# Substitutions in a minibinder against a TlpA family protein disulfide reductase

The starting design is a helical minibinder of 64 residues that sits against loops and helices of its target, a TlpA family protein disulfide reductase from Alistipes.

Target sequence: MGRFCLAVVVLLFSAGSCPAQRLVVGEKAPELKVGEWLLHKDALSDSRPTLVEFFFSRSEPSLRRLTVLDGFIRDHSERLNVILMVRESRERLAAALEGKGYAFTVALDDGNRTFAAYGVQFVPFAVLFDARGRVVWFGNSSKFGDAELQRELGWN

Starting design: SLIEEIIAALKQLDPGTANRRAFATLLTLEEMYRAARERDPERAAEAERMAYRLEKYYSYISEQ

Co-folded model of the target and the binder:
């Protein structure tokens, strides 16, 4: 094992330390810093709550979320924004979305700024905020379905 | 290789930490690919090879 390899291992442990930044329910969500809107930006309304799903096409659990998110927007389009936030090449993302006709909004992060501001360390990870921009819920979205969505928003 | 040594190091961590680190590494590799793809195709190709190798390990630990 050379010095270069040892230095990389040390760097990974040090650089991988979790920042102190965190989300707090009831406080303002960090600003979404979008580098490019790819799909359905015009569907968004600032009068609605927003679900932001942080996505990675190399994550099978994250891929399984796409049909769930599409269902959310198809069922609730007049009262909910759904944004897929991505830090990948357009080419890789296009391969994951090709031919699906998904109705949710898709945004590329401005570099790492949104992922960093939201403290995203794993996917699938989502943040739900109300029309005033305050965090309602956040966490691992693997089991976050329509029942959970409506409960968190007080729709039942 | 560098990526094999990274993976070996990840295997020494608890699964949750390994998942977060693999995720961060894959995102870094995507950024390296994007930054290099037009001006340094060989560097971009290397980033893709590393990402492909790490993705197999990442997929395994993401399903646990």
């Amino acid at each position: 094992m050379g010095r270069f390899c040892l230095a990389v291992v040390v760097l990974l442990f040090s650089a991988g330390s979790c920042p102190a930044q965190r989300l707090v329910v009831g406080e303002k969500a960090p600003e979404l810093k979008v580098g490019e809107w790819l799909l359905h930006k015009d569907a968004l309304s600032d009068s609605r709550p927003t679900l932001v799903e942080f996505f990675f096409s190399r994550s099978e659990p994250s891929l399984r979320r796409l049909t769930v998110l599409d269902g959310f927007i198809r069922d609730h389009s007049e009262r909910l924004n759904v944004i897929l936030m991505v830090r990948e090449s357009r080419e890789r993302l296009a391969a994951a979305l090709e031919g699906k006709g998904y109705a949710f909004t898709v945004a590329l992060d401005d570099g790492n700024r949104t992922f960093a501001a939201y403290g995203v360390q794993f996917v699938p990870f989502a943040v739900l905020f109300d029309a005033r921009g305050r965090v309602v819920w956040f966490g691992n979205s693997s089991k976050f379905g329509d029942a959970e969505l409506q409960r968190e928003l007080g729709w039942n | 290789s560098l990526i094999e040594e990274i993976i070996a190091a990840l295997k020494q961590l608890d699964p949750g930490t390994a998942n977060r680190r693999a995720f961060a590494t894959l995102l870094t590799l995507e950024e390296m690919y994007r930054a290099a793809r037009e001006r340094d195709p060989e560097r971009a190709a290397e980033a893709e090879r590393m990402a492909y190798r790490l993705e197999k390990y990442y997929s395994y630990i993401s399903e646990q």

The binder's first helix lies against the target's N-terminal stretch. Its second sets Phe23, Leu26 and Leu27 around target Phe56, while glutamates on the second and third pair with target Arg58, Arg64, Arg87 and Arg92.

All structures and outcomes here are computed, not measured. Each design is compared with the baseline, the best design up to that point.

## S62Y

Binder Ser62, in helix 3, rests against target Pro61. Does S62Y make a tighter or a looser binder?

Looser, by prediction. The tyrosine adds contact with target Pro124 and hydrogen bonds to Asn140 and Ser142, but binder Tyr58 leaves target Phe56. Fitting the ring may disturb neighbouring packing.

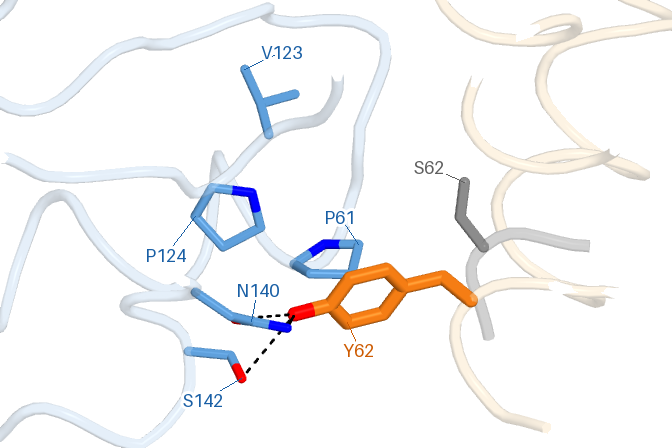
S62Y, with the old side chain gray, the new one orange, and target Pro61, Pro124, Asn140 and Ser142 blue. In every panel, a dashed line is a polar contact in that particular model; the description keeps to bonds found in a majority of the models.

## E31D

Binder Glu31, in helix 2, forms a salt bridge with target Arg87. Is E31D likely to strengthen binding?

Yes, the prediction is that it does, and E31D joins the baseline. Aspartate keeps the bridge, and binder Glu30 gains contact with target Glu88. The shorter acid may let the helix settle closer to this loop.

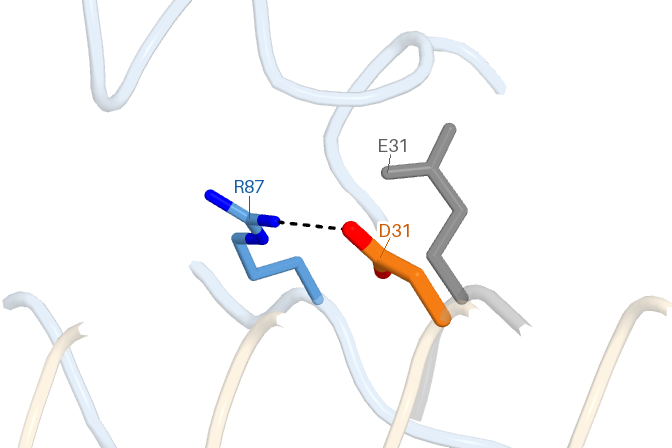
E31D beside target Arg87.

## D31N

Binder Asp31 now holds that bridge to target Arg87. Does the D31N design bind more tightly or more loosely?

Far more loosely, as modelled. Asparagine only grazes the arginine, and binder Phe23 and Tyr58 lose touch with target Val120 and Arg58, respectively. Since size hardly changes, the missing charge is the likely cause.

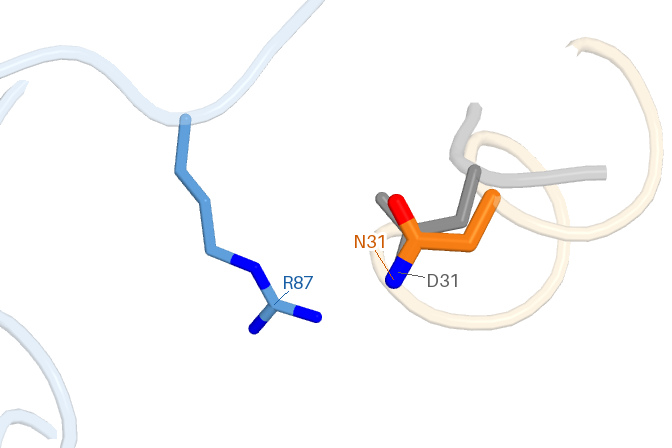
D31N beside target Arg87.

## A24M

Binder Ala24, in helix 2, has no consistent target contact. Were the binder to carry A24M, how would it fare?

Likely on par with the baseline, so alanine stays. Methionine brushes target Val120 and Gln121, apparently burying too little surface to matter.

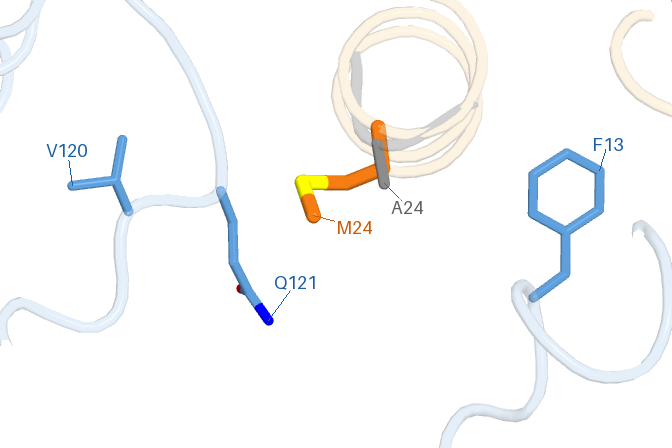
A24M near target Phe13, Val120 and Gln121.

## Y52D

Binder Tyr52, in helix 3, only skims target Arg58. Is the Y52D design a tighter or a looser binder?

It is predicted to be tighter, and Y52D is carried forward. Aspartate forms a salt bridge with target Arg58, which plausibly outweighs the loss of binder Tyr58's contact with that arginine.

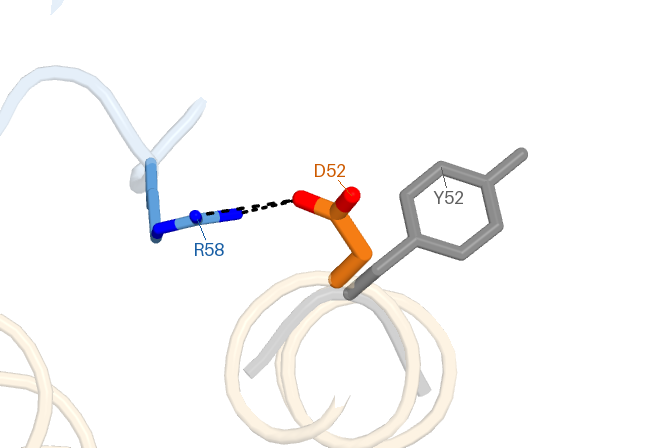
Y52D beside target Arg58.

## E55W

Binder Glu55, in helix 3, lies along target Arg58 and pairs with its charge. Should E55W strengthen binding?

No, computed binding is much weaker. Tryptophan meets target Phe56, Arg58, Ser59 and Val123, but the salt bridge goes, and helix 2 loses contacts with target Phe56 and Glu88. The bulky ring may displace the binder as well as removing a useful charge.

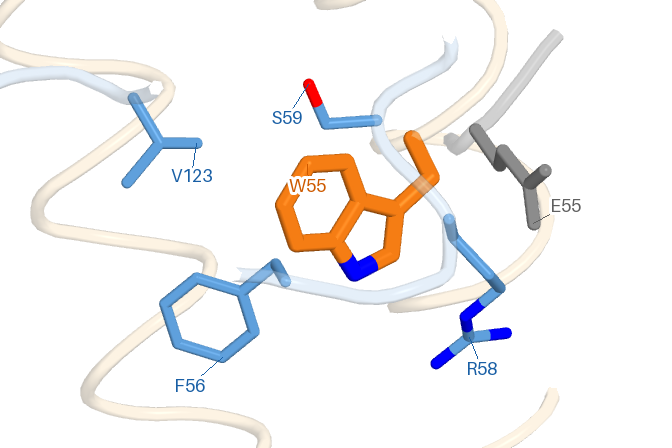
E55W among target Phe56, Arg58, Ser59 and Val123.

## Y33P

Binder Tyr33, in helix 2, leans on target Ser89. Does the binder hold more tightly or more loosely with Y33P?

Much more loosely, by prediction. Proline makes no lasting contact, binder Arg34 leaves target Glu88 and Ser89, and binder Arg37 loses its bridge to target Glu91. Lacking a backbone amide hydrogen, proline probably distorts the helix.

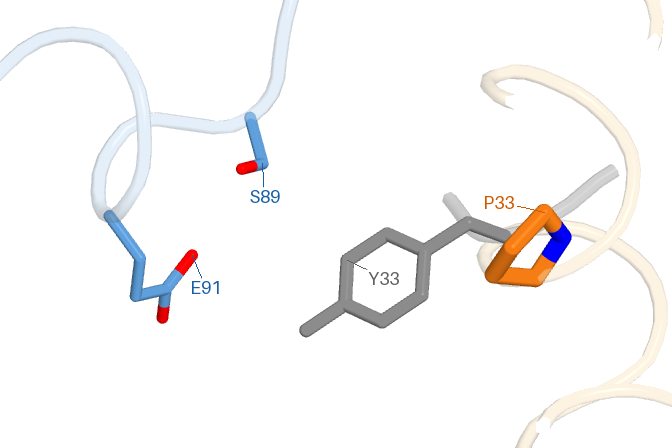
Y33P near target Ser89 and Glu91.

## R34K

Binder Arg34, in helix 2, lies against target Glu88 and Ser89. How would a design with R34K fare?

About as well as the baseline in the model, so arginine stays. Lysine still touches target Ser89 and hydrogen bonds to the backbone of target Arg87, suggesting that either long, positive side chain serves.

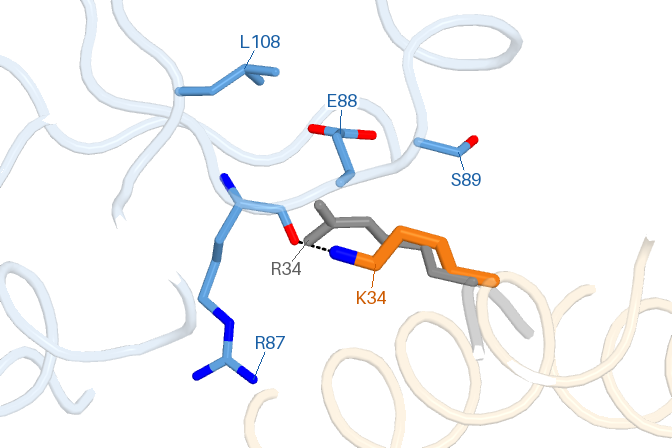
R34K near target Arg87, Glu88 and Ser89.

## R37K

Binder Arg37, in helix 2, forms a salt bridge with target Glu91. Does R37K tighten or loosen binding?

Neither: predicted affinity roughly matches the baseline, which is retained. Lysine preserves the bridge, so charge seems to matter more than the group carrying it.

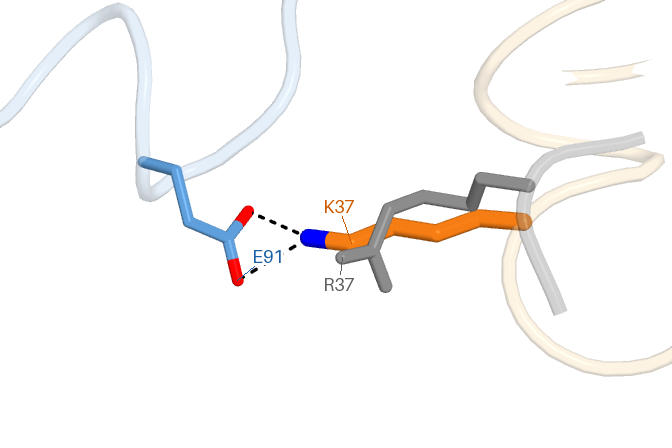
R37K beside target Glu91.

## Y33K

Binder Tyr33 still rests on target Ser89. Is Y33K likely to strengthen binding?

No, it is expected to weaken binding greatly. Lysine places a positive charge near target Arg58 and Arg92, probably adding repulsion to the loss of the ring's packing.

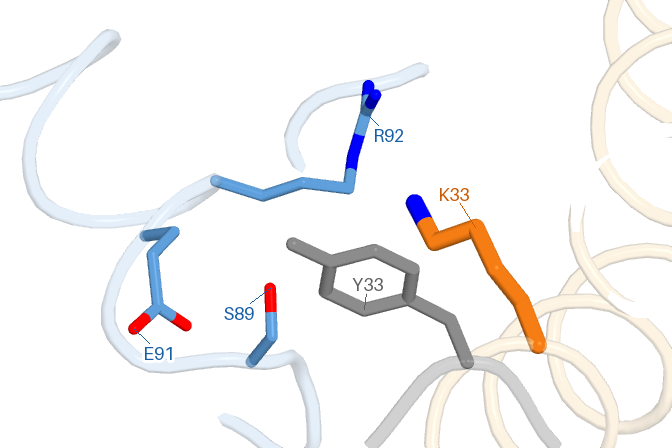
Y33K near target Ser89, Glu91 and Arg92.

## R34H

Binder Arg34 contacts target Glu88 and Ser89. Does the R34H design bind more tightly or more loosely?

More loosely, as computed. Histidine scarcely reaches target Ser89 and Arg92, while binder Glu30 loses its contact with target Glu88 and its hydrogen bond to the Ser89 backbone. Shorter and mostly neutral, histidine may engage this loop less well than arginine or lysine.

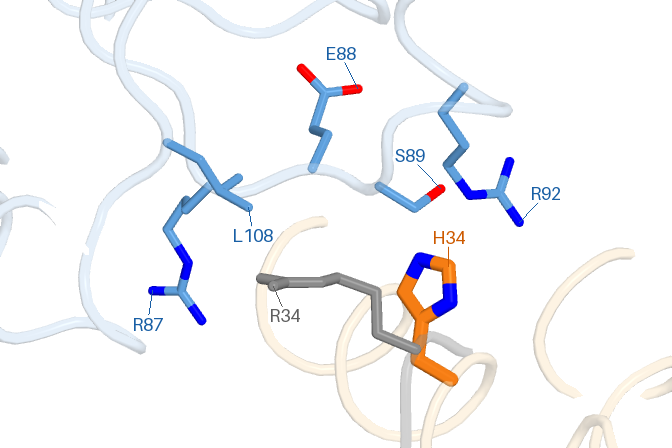
R34H near target Glu88, Ser89 and Arg92.

## E48Q

Binder Glu48, in helix 3, forms salt bridges with target Arg58 and Arg92. Were the binder to carry E48Q, how would it compare?

Likely level with the baseline, so glutamate stays. Glutamine hydrogen bonds to target Arg58, binder Glu30 loses its bridge to target Arg92, and helix 1 gains contacts with target Cys5, Val8 and Phe13. These changes may offset one another.

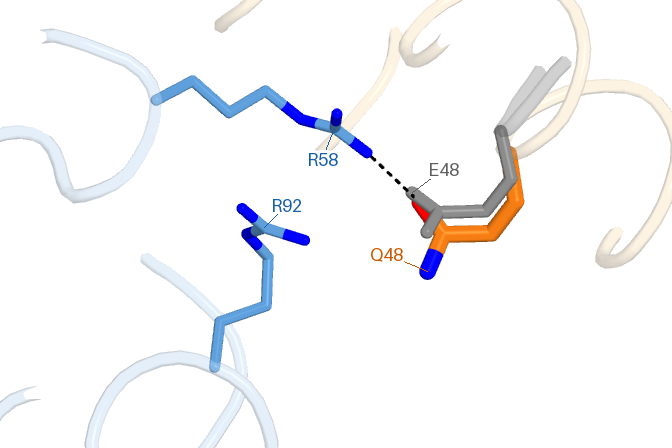
E48Q near target Arg58 and Arg92.

## S59N

The binder's own Ser59, in helix 3, makes glancing contact with target Arg58. Does S59N give a tighter or a looser binder?

Tighter, by prediction, and S59N enters the baseline. Asparagine rests on target Glu60 and hydrogen bonds to the target backbone at Arg58 and Glu60. Its amide probably spans a gap that serine cannot.

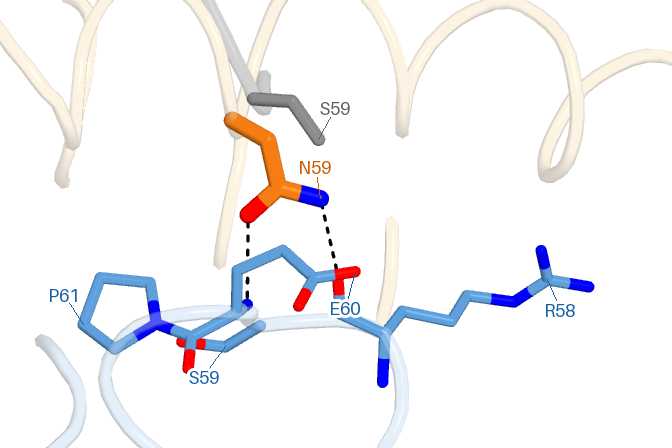
S59N beside target Arg58, Ser59, Glu60 and Pro61.

## L27A

Binder Leu27, in helix 2, sits against target Phe56 and Arg87. Is L27A likely to strengthen binding?

No, it is predicted to be about neutral, and leucine stays. Alanine hardly reaches either residue, so the contacts do not explain why so little changes.

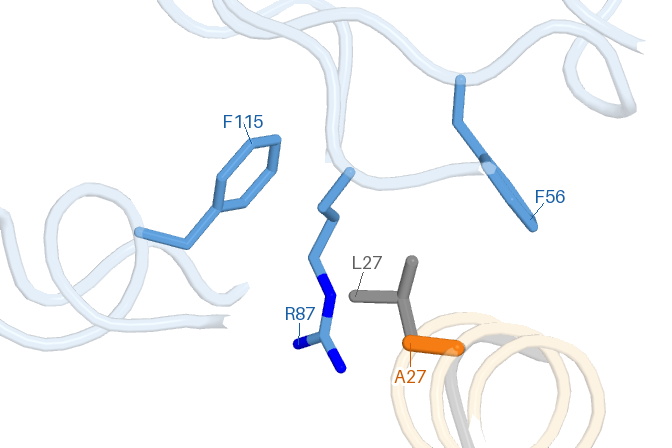
L27A near target Phe56, Arg87 and Phe115.

## R21L

Binder Arg21, in helix 2, touches the target's N-terminal stretch in the starting design but has no stable contact in the baseline. Does R21L make binding tighter or looser?

Neither: modelled binding is about the same, and arginine remains. Leucine meets target Ala15, a contact perhaps too small to count.

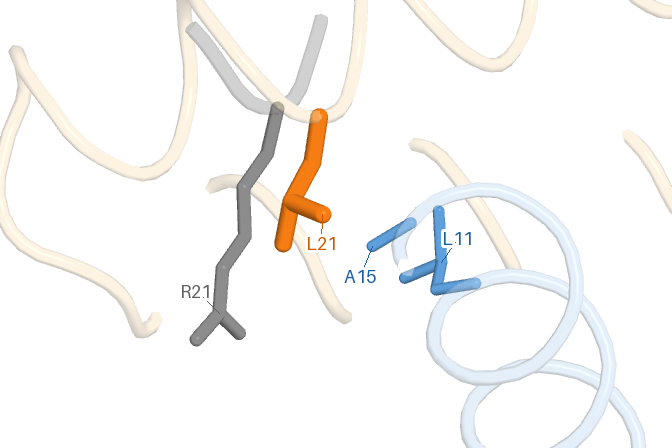
R21L near target Leu11 and Ala15.

## D31Y

Binder Asp31 pairs with target Arg87. How would the binder fare with D31Y?

Far worse than the baseline, according to the prediction. Tyrosine finds no steady partner. New contacts elsewhere, including binder Thr25 with target Leu12 and binder Met32 with target Val8, apparently cannot replace the salt bridge.

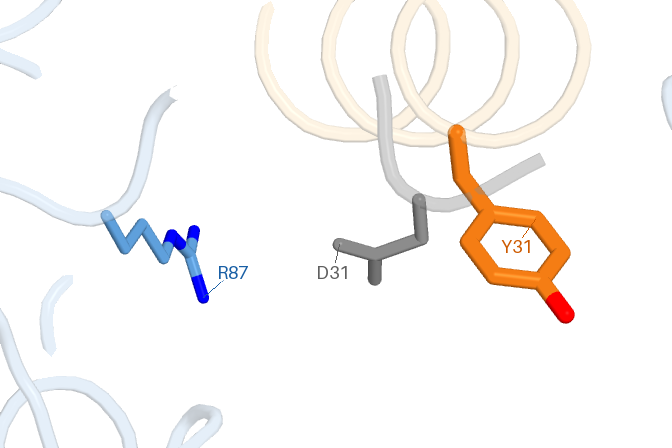
D31Y near target Arg87.

## E31D+Y52D+S59N

The best design overall carries E31D+Y52D+S59N. It is predicted to bind far better than the starting design, and its interface is modelled with confidence.

Final sequence: SLIEEIIAALKQLDPGTANRRAFATLLTLEDMYRAARERDPERAAEAERMADRLEKYYNYISEQ

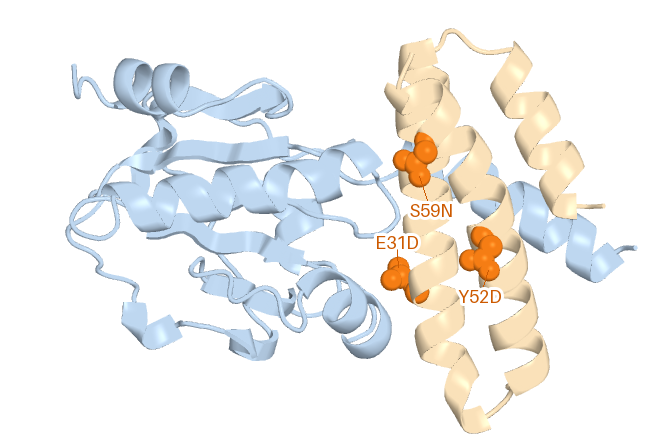
The whole final complex, with the target pale blue, the binder pale orange and the substituted side chains as orange spheres.

## What does this target want from a binder?

The predictions favor acidic side chains facing the target's arginines. Binder position 31 needs a negative charge for target Arg87, with aspartate preferred over glutamate. Binder Asp52 and Glu55 share target Arg58, and asparagine at binder position 59 reaches the adjoining backbone. Binder Phe23 and Leu26 supply hydrophobic packing around target Phe56, and binder Glu30 and Glu63 pair with target Arg92 and Arg64, though no substitution tests these four positions.

Facing target Glu88 through Glu91, the predictions favor keeping tyrosine at binder position 33 and accept arginine or lysine at 34 and 37. Binder positions 21, 24, 27 and 48 tolerate the substitutions tried.

The changes to avoid are loss of the acid at binder position 31, proline or lysine at 33, histidine at 34, tryptophan at 55 and tyrosine at 62. Those last two rings touch more of the target yet lower predicted binding, so a new contact has to be weighed against what it displaces.